Q: The target is the bacterial 3-oxoacyl-[acyl-carrier-protein] reductase FabG.

Target sequence: MNDGGSVINISTGLARFSFPGYAAYASMKGAIETLTKYLAKELGERRIRVNVVAPGAIETDFGGGAVRDNENVNQTIASVTALGRAGLPEDIGGVVAFLCTEEARWINAQRIEVSGGMML

Starting minibinder: SRRREIIRAAEELIRRARESGIFSPELLAQIESTVSLFLREFKAGRLTEEEVEEMQRIMAFIMRLIENQ

The two are predicted to dock like this:
């Protein structure tokens, strides 16, 4: 979008915390956040906003559908999430949609975690 | 293969970003740094599928900026 619109970059989900090598995750997260700020700064004159959405554990097909379909996995996610449940695709989609609206026009260059307070 | 396609897309993005002339030197350096880091981690097998997909979306966005200048 290049005519007063916004652009949303979706960061990786928290499910990767079950893998070794969190240093690689931290490096990529940092790089993406820095790139977001440079993009937002330079594209501001075109009225393009650039934000990153970082989802938590979401009930999807990821991992063979474990968060959605395995009750033990689902309850574990719920227990480490302040809002007490795994997320749904619409929990993320609604935020992405909102960030594209005029109401979000002053939100720029941000990493917005949408995790229900996972792993606080 | 999918792996080779991802590597080629990242290398193409860097090349196109340089050739386009539309990014400041500072932003271009950050694009190159981030995509180069992605390539290194991707080739080493240290990224999850979600991280790969995220970078693919970011690279597609940057490509659209180049194409829609």

None of these binders has been made or assayed, so all structures and binding outcomes are predictions.

True or false: the E50Q design would outperform the starting binder.

A: False, the two are predicted to tie. Glu50, in the binder's third helix, rests against the target's Thr12 and Phe62. Glutamine keeps both and adds Gly13, so the negative charge seems dispensable here. The starting design remains the running best, which changes only when a design improves on it.

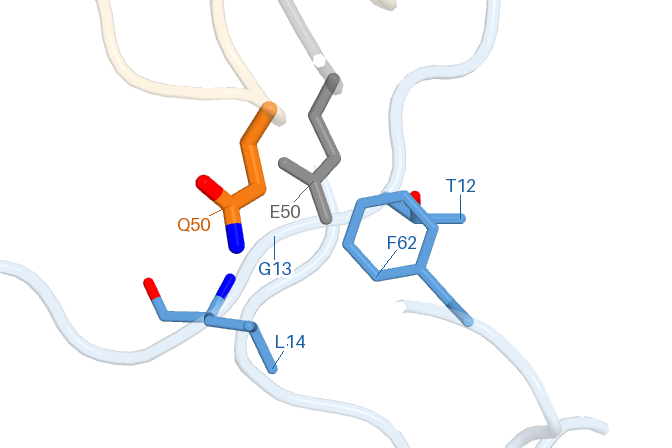
E50Q, with the old side chain in gray, the new one in orange, and target residues including Thr12, Gly13 and Phe62 in blue. In every panel, a dashed line is a polar contact in that particular model; the text goes by what most predictions agree on, which may be fewer bonds.

Q: Does E54D give better affinity than the running best has?

A: No, about equal predicted affinity. Glu54, also in the binder's third helix, hydrogen-bonds to target Ser11 and touches Ile32. The shorter aspartate instead forms a salt bridge with target Lys29, while binder Arg57 loses its hydrogen bond to the backbone of target Ile10. The gains and losses may cancel.

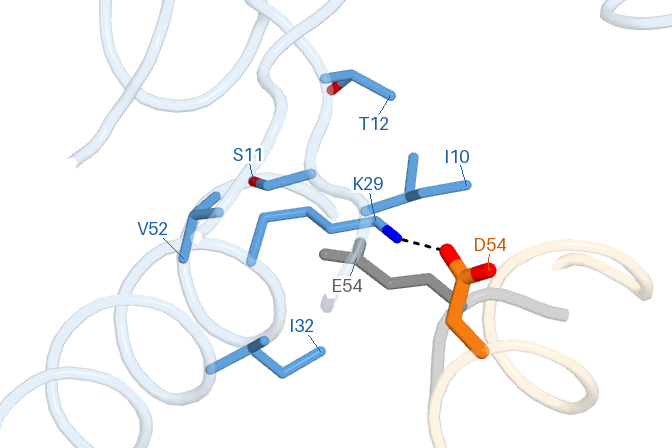
E54D near target Ile10, Ser11, Lys29 and Ile32.

Q: Weaker or stronger: the binder with L27M?

A: Weaker, by prediction. Leu27, in the binder's second helix, nestles against target Tyr38, Leu39 and Glu42. Methionine keeps these and reaches Leu35, but hydrogen bonds to target Ser11 and Ile10 disappear elsewhere. Branched leucine may seat the helix better than flexible methionine.

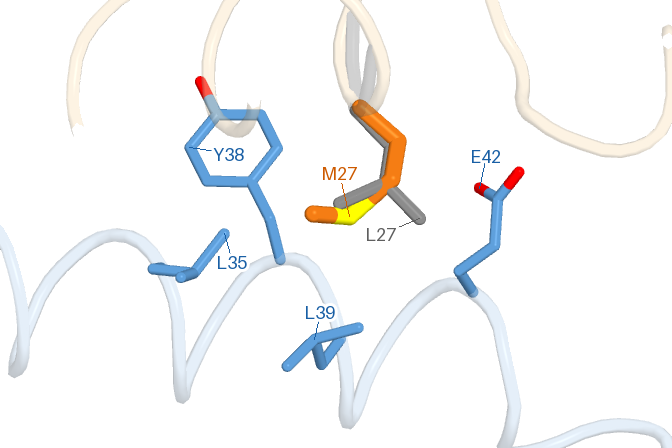
L27M among target Leu35, Tyr38, Leu39 and Glu42.

Q: Describe how F38W+E54N+I62Q binds compared with the running best.

A: It is predicted to bind far more weakly. Beforehand, binder Phe38 lies against target Met28, binder Glu54 bonds to target Ser11, and binder Ile62 grazes target Leu35. No reliable bound arrangement emerges afterward, so contacts cannot show which substitution does the damage.

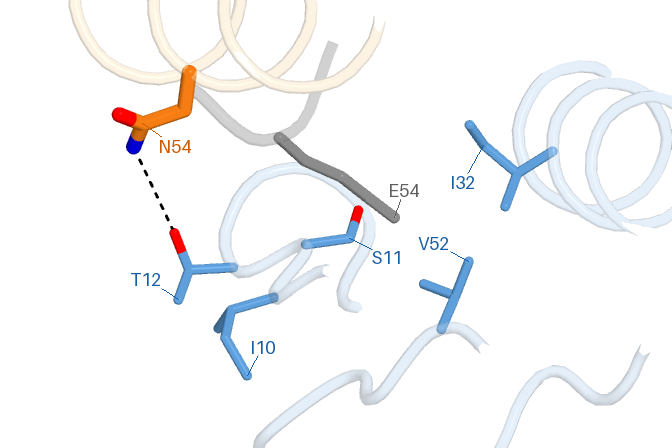
E54N with target Ile10, Ser11 and Ile32.

Q: Explain whether T34I+F38W+F61D gains or loses affinity.

A: It loses a great deal of predicted affinity. Binder residue 34 keeps target Ala31 but trades Leu35 for Ile32, and binder Trp38 still meets target Met28. Binder residue 61 leaves the target's Val7, Leu39 and Leu43 for Ile8. A charge beside that greasy patch is plausibly costly, though its effect is not isolated.

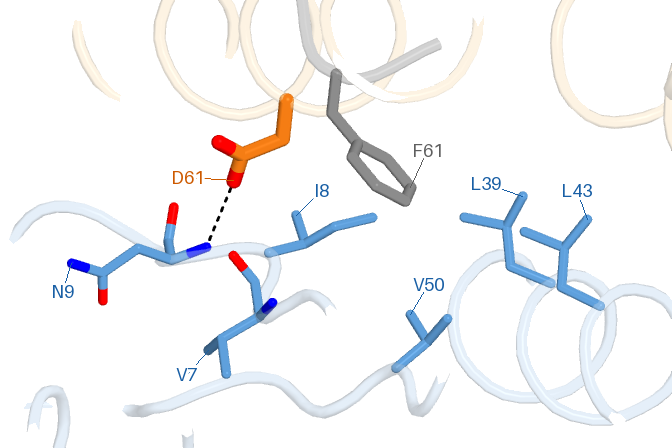
F61D near target Val7, Ile8, Leu39 and Leu43.

Q: Give a verdict on E50N: tighter, looser, or same binding?

A: Same, as modelled. Asparagine stays against target Phe62 and exchanges Thr12 for a hydrogen bond to Ser11, while binder Arg57 loses its bond to target Ile10. Again, a neutral polar residue seems adequate here.

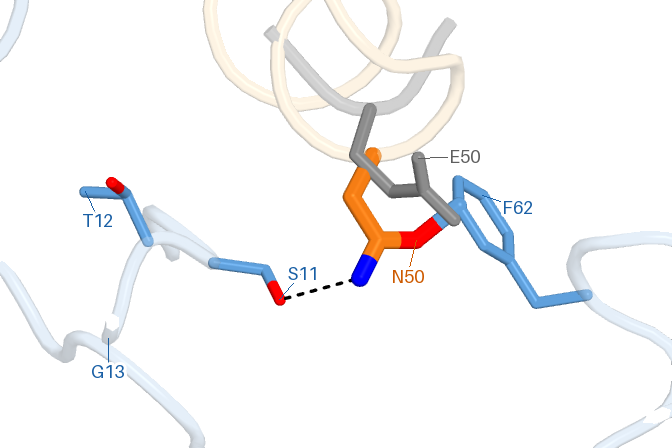
E50N beside target Ser11, Thr12 and Phe62.

Q: True or false: L27Q would outperform the running best.

A: False, it is expected to underperform by a wide margin. Leucine's contacts with target Tyr38, Leu39 and Glu42 give way to a complex too uncertain to interpret. Since methionine also falls short, the site probably prefers both leucine's shape and its hydrophobicity.

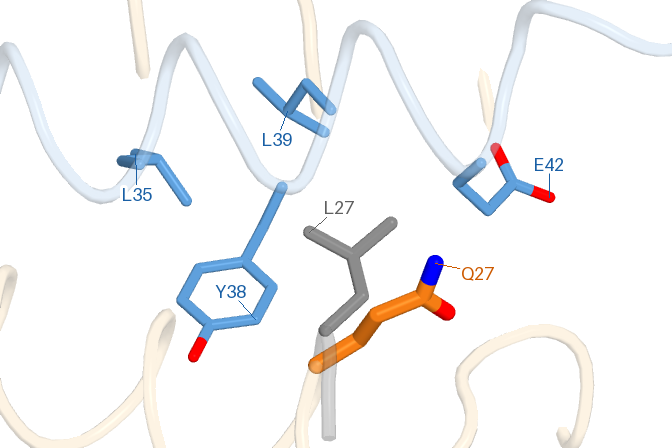
L27Q with target Tyr38, Leu39 and Glu42.

Q: Does I58V+I62Q+L65F give this binder better affinity?

A: No, much poorer predicted affinity. In the running best, binder Ile58 meets target Asn9 and Ile32, binder Ile62 skims target Leu35, and binder Leu65 meets target Leu43. The new design cannot be placed with confidence. Reshaping this hydrophobic face of the third helix may spoil its fit, but no single substitution can be blamed.

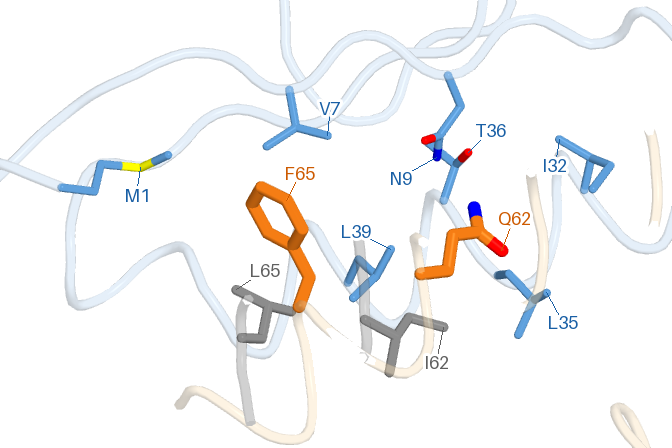
L65F and I62Q near target Met1, Val7, Leu35 and Leu39.

Q: Weaker or stronger: the binder with L37I?

A: Neither, in the prediction. Leu37, in the binder's second helix, touches target Ser27 and Met28. Isoleucine retains only Met28, which suggests that the Ser27 contact contributes little.

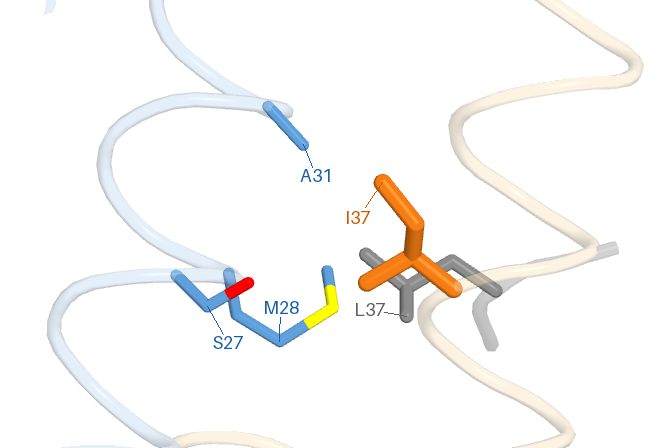
L37I beside target Ser27, Met28 and Ala31.

Q: Describe how F61L binds compared with the running best.

A: It is predicted to bind more tightly and becomes the running best. Phe61, in the binder's third helix, spans target Val7, Leu39 and Leu43, whereas leucine keeps only Val7. Elsewhere, binder Glu50 gains a salt bridge to target Lys29, and binder Glu54 moves its hydrogen bond from target Ser11 to the Ile10 backbone. The benefit may come from the helix settling differently while this position stays hydrophobic.

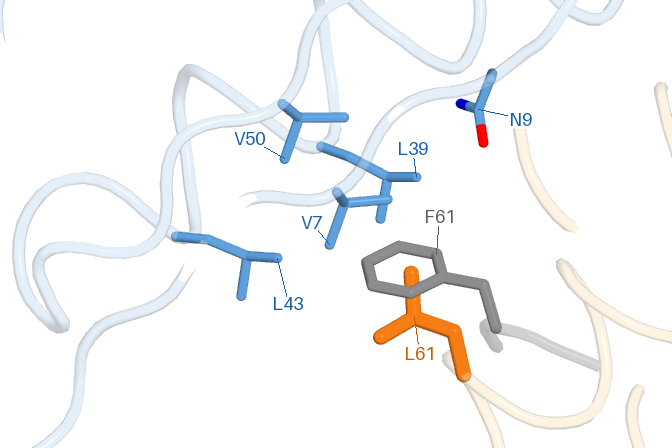
F61L facing target Val7, Leu39 and Leu43.

Q: Explain whether adding T48P gains or loses affinity.

A: It gains predicted affinity and is carried forward. Thr48, in the loop before the binder's third helix, now rests on target Tyr25. Proline keeps that contact and adds Phe62, while binder Glu51 gains a hydrogen bond to the backbone of target Lys29. Proline often sits well against aromatic rings, and it may also stiffen the loop.

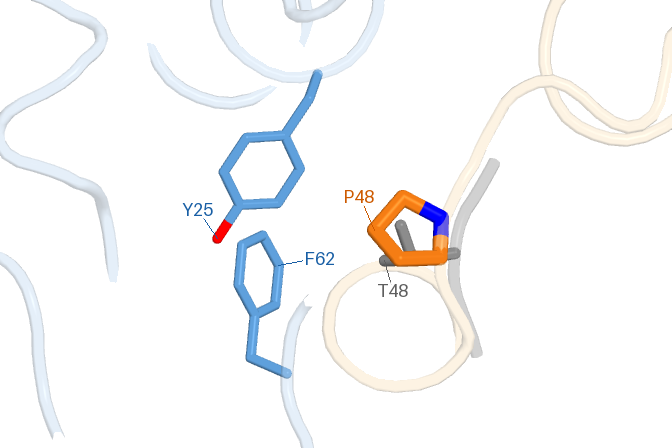
T48P with target Tyr25 and Phe62.

Q: Give a verdict on R46L: tighter, looser, or same?

A: Same computed binding, so Arg46 stays in the binder's loop. Either side chain touches target Ala24, suggesting that this contact needs no charge. Nearby, binder Glu51 swaps its hydrogen bond with target Lys29 for a salt bridge.

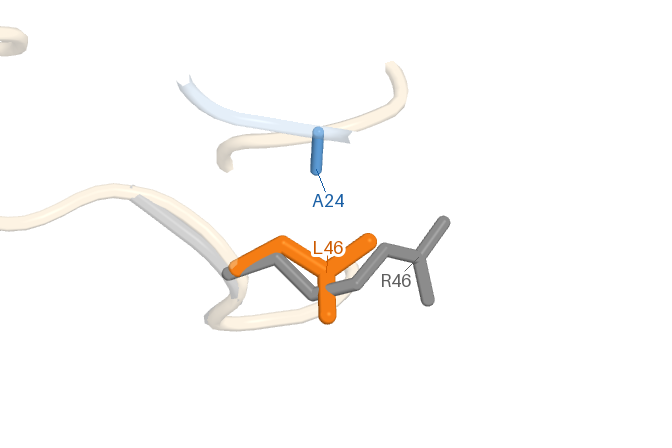
R46L beside target Ala24.

Q: True or false: S24H+Q30Y+P48V would outperform the running best.

A: False, it is predicted to fall far short. Before the change, binder Ser24 hydrogen-bonds to target Glu42 through backbone and side chain, binder Gln30 leans on target Tyr38, and binder Pro48 meets target Tyr25 and Phe62. Afterward there is no trustworthy model of the complex, so the cause is unresolved.

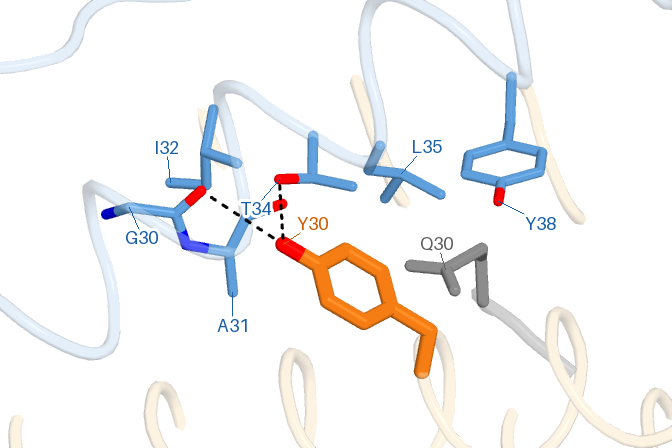
Q30Y near target Thr34, Leu35 and Tyr38.

Q: Does Q30V+E41F+E51P give better affinity than the running best has?

A: Yes, better predicted affinity, and all three are kept. Binder Val30 adds target Thr34 and Leu35 to glutamine's Tyr38 contact. In the second helix, binder Phe41 covers target Ala24 and Ser27, where glutamate hardly reaches Ala24. Binder Pro51 keeps target Tyr25 but gives up Met28 and Lys29. The phenyl ring may bury more surface, and proline often suits the start of a helix, but this design alone cannot divide the credit.

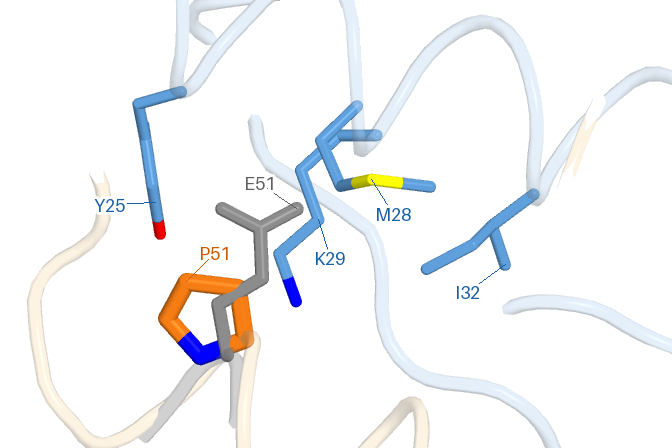
E51P near target Tyr25, Met28 and Lys29.

Q: Weaker or stronger: the binder with I31F+E54Y+I58V?

A: Much weaker, as computed. Binder Phe31 meets target Leu35 more fully than isoleucine does. However, binder Tyr54 lacks glutamate's hydrogen bond to the target's Ile10 backbone, and binder Val58 makes only glancing contacts where isoleucine sits against target Asn9 and Ile32. Binder Pro48 also loses its aromatic partners, and binder Glu50 its salt bridge. Redistributing bulk may dislodge the loop and third helix.

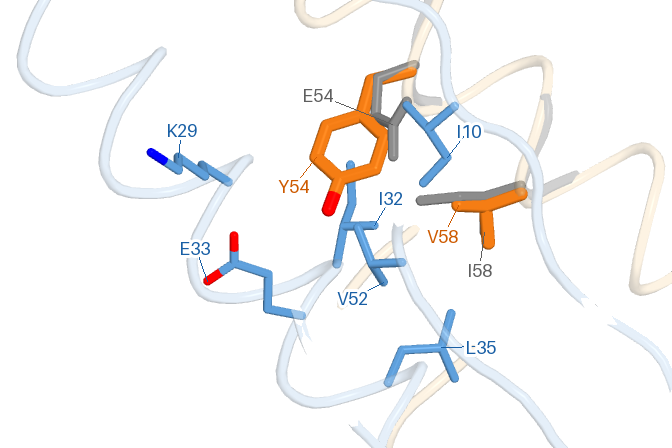
E54Y and I58V near target Ile10, Ile32 and Leu35, with the old binder overlaid on the new pose.

Q: Describe how F41N+R46L+P51D binds compared with the running best.

A: It is expected to bind far more weakly. Binder Asn41 only brushes target Ala24 and loses Ser27, although binder Leu46 meets Ala24 more fully. Binder Asp51 keeps target Tyr25 and takes over the Lys29 salt bridge from binder Glu50. Because R46L alone is neutral in an earlier design, losing Phe41, Pro51 or both from the binder is the likelier cause.

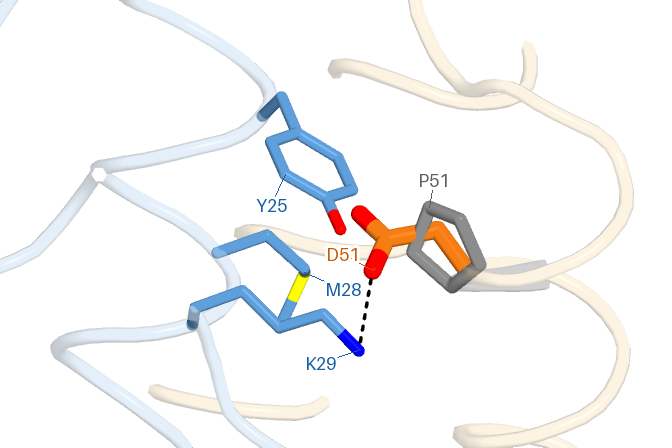
P51D beside target Tyr25, Met28 and Lys29.

Q: Explain whether S24Y+L27F+T34H gains or loses affinity.

A: It loses heavily in predicted affinity. Binder Tyr24 forfeits serine's hydrogen bonds to target Glu42. Binder Phe27 keeps leucine's partners, and binder His34 reaches beyond target Ala31 to Thr34 and Leu35. The lost bonds or the added bulk could be responsible.

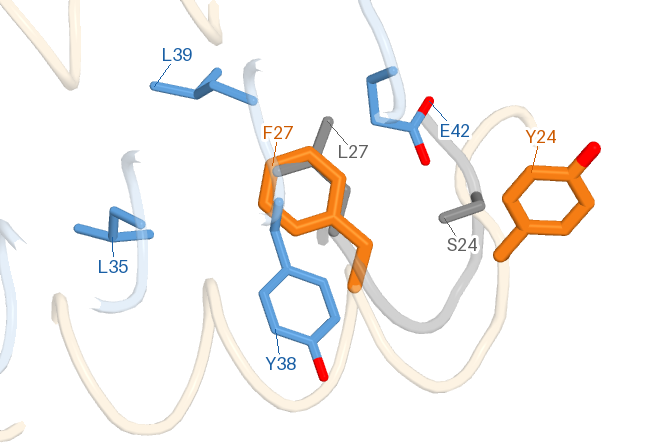
L27F and S24Y with target Tyr38, Leu39 and Glu42.

Q: Give a verdict on L61W: tighter, looser, or same?

A: Same, by prediction, so leucine stays. Binder Leu61 now touches target Met1 and Val7, while tryptophan reaches Val7, Leu39 and Leu43, like the original phenylalanine. Since a large ring is tolerated in this design, size alone does not explain the gain from F61L.

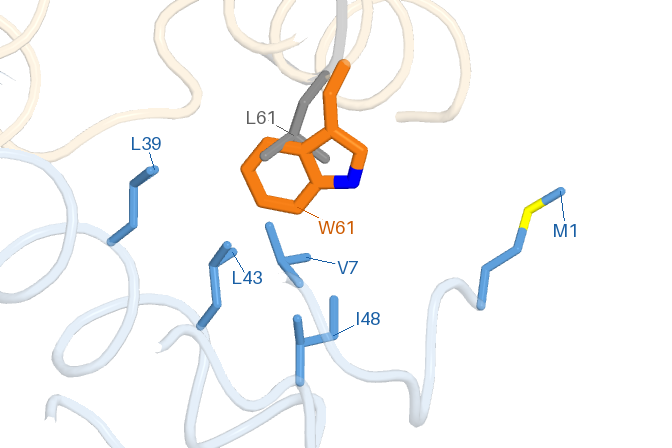
L61W among target Met1, Val7, Leu39 and Leu43.

Q: True or false: V30Q would outperform the running best.

A: False, the prediction is a tie, and valine stays. Restoring glutamine keeps target Tyr38 but drops Thr34 and Leu35, and the binder's own Thr34 picks up the Leu35 contact. This reversal suggests that the gain from Q30V+E41F+E51P comes mainly from E41F, E51P or both.

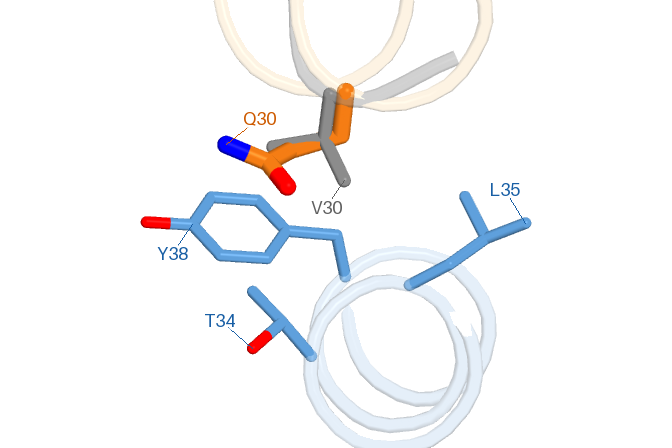
V30Q facing target Thr34, Leu35 and Tyr38.

Q: Which design is best overall?

A: The one carrying Q30V+E41F+T48P+E51P+F61L. It is predicted to bind far better than the starting binder, with a confidently modelled interface.

Its sequence: SRRREIIRAAEELIRRARESGIFSPELLAVIESTVSLFLRFFKAGRLPEEPVEEMQRIMALIMRLIENQ

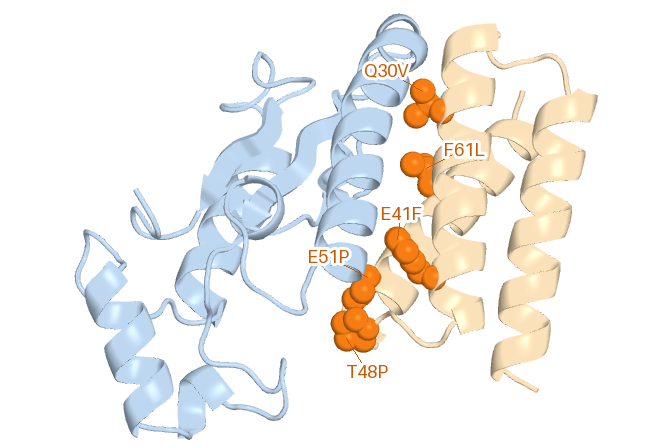
The whole final complex, with the target in pale blue, the binder in pale orange, and side chains that differ from the start as orange spheres.

Q: What does this target want from a binder?

A: The predictions favor a mostly hydrophobic face formed by two helices and their connecting loop, with a few well-placed polar groups. At one end, they favor binder Leu27 against target Tyr38 and Leu39, beside a small Ser24 that hydrogen-bonds to target Glu42.

Around the connecting loop, they favor binder Pro48 against target Tyr25 and Phe62. Binder Phe41, over target Ala24 and Ser27, and binder Pro51, on target Tyr25, are supported as a pair. Along the third helix, binder position 61 appears to need a hydrophobic side chain near target Val7, with leucine and tryptophan doing about equally well. The binder's Phe38, Met55, Ile58 and Leu65 cover the target's Met28, Ile32 and Leu43, though their separate contributions are unknown.

Binder positions 30, 37, 46, 50 and 54 tolerate the single substitutions tried without gaining from them. The predictions argue most directly against methionine or glutamine at binder position 27. From combined substitutions only, they also caution against polar or charged residues at binder positions 61 and 62, a smaller residue at 58, and bulky rings at 24 and 54. Touching more target residues does not by itself bring tighter predicted binding.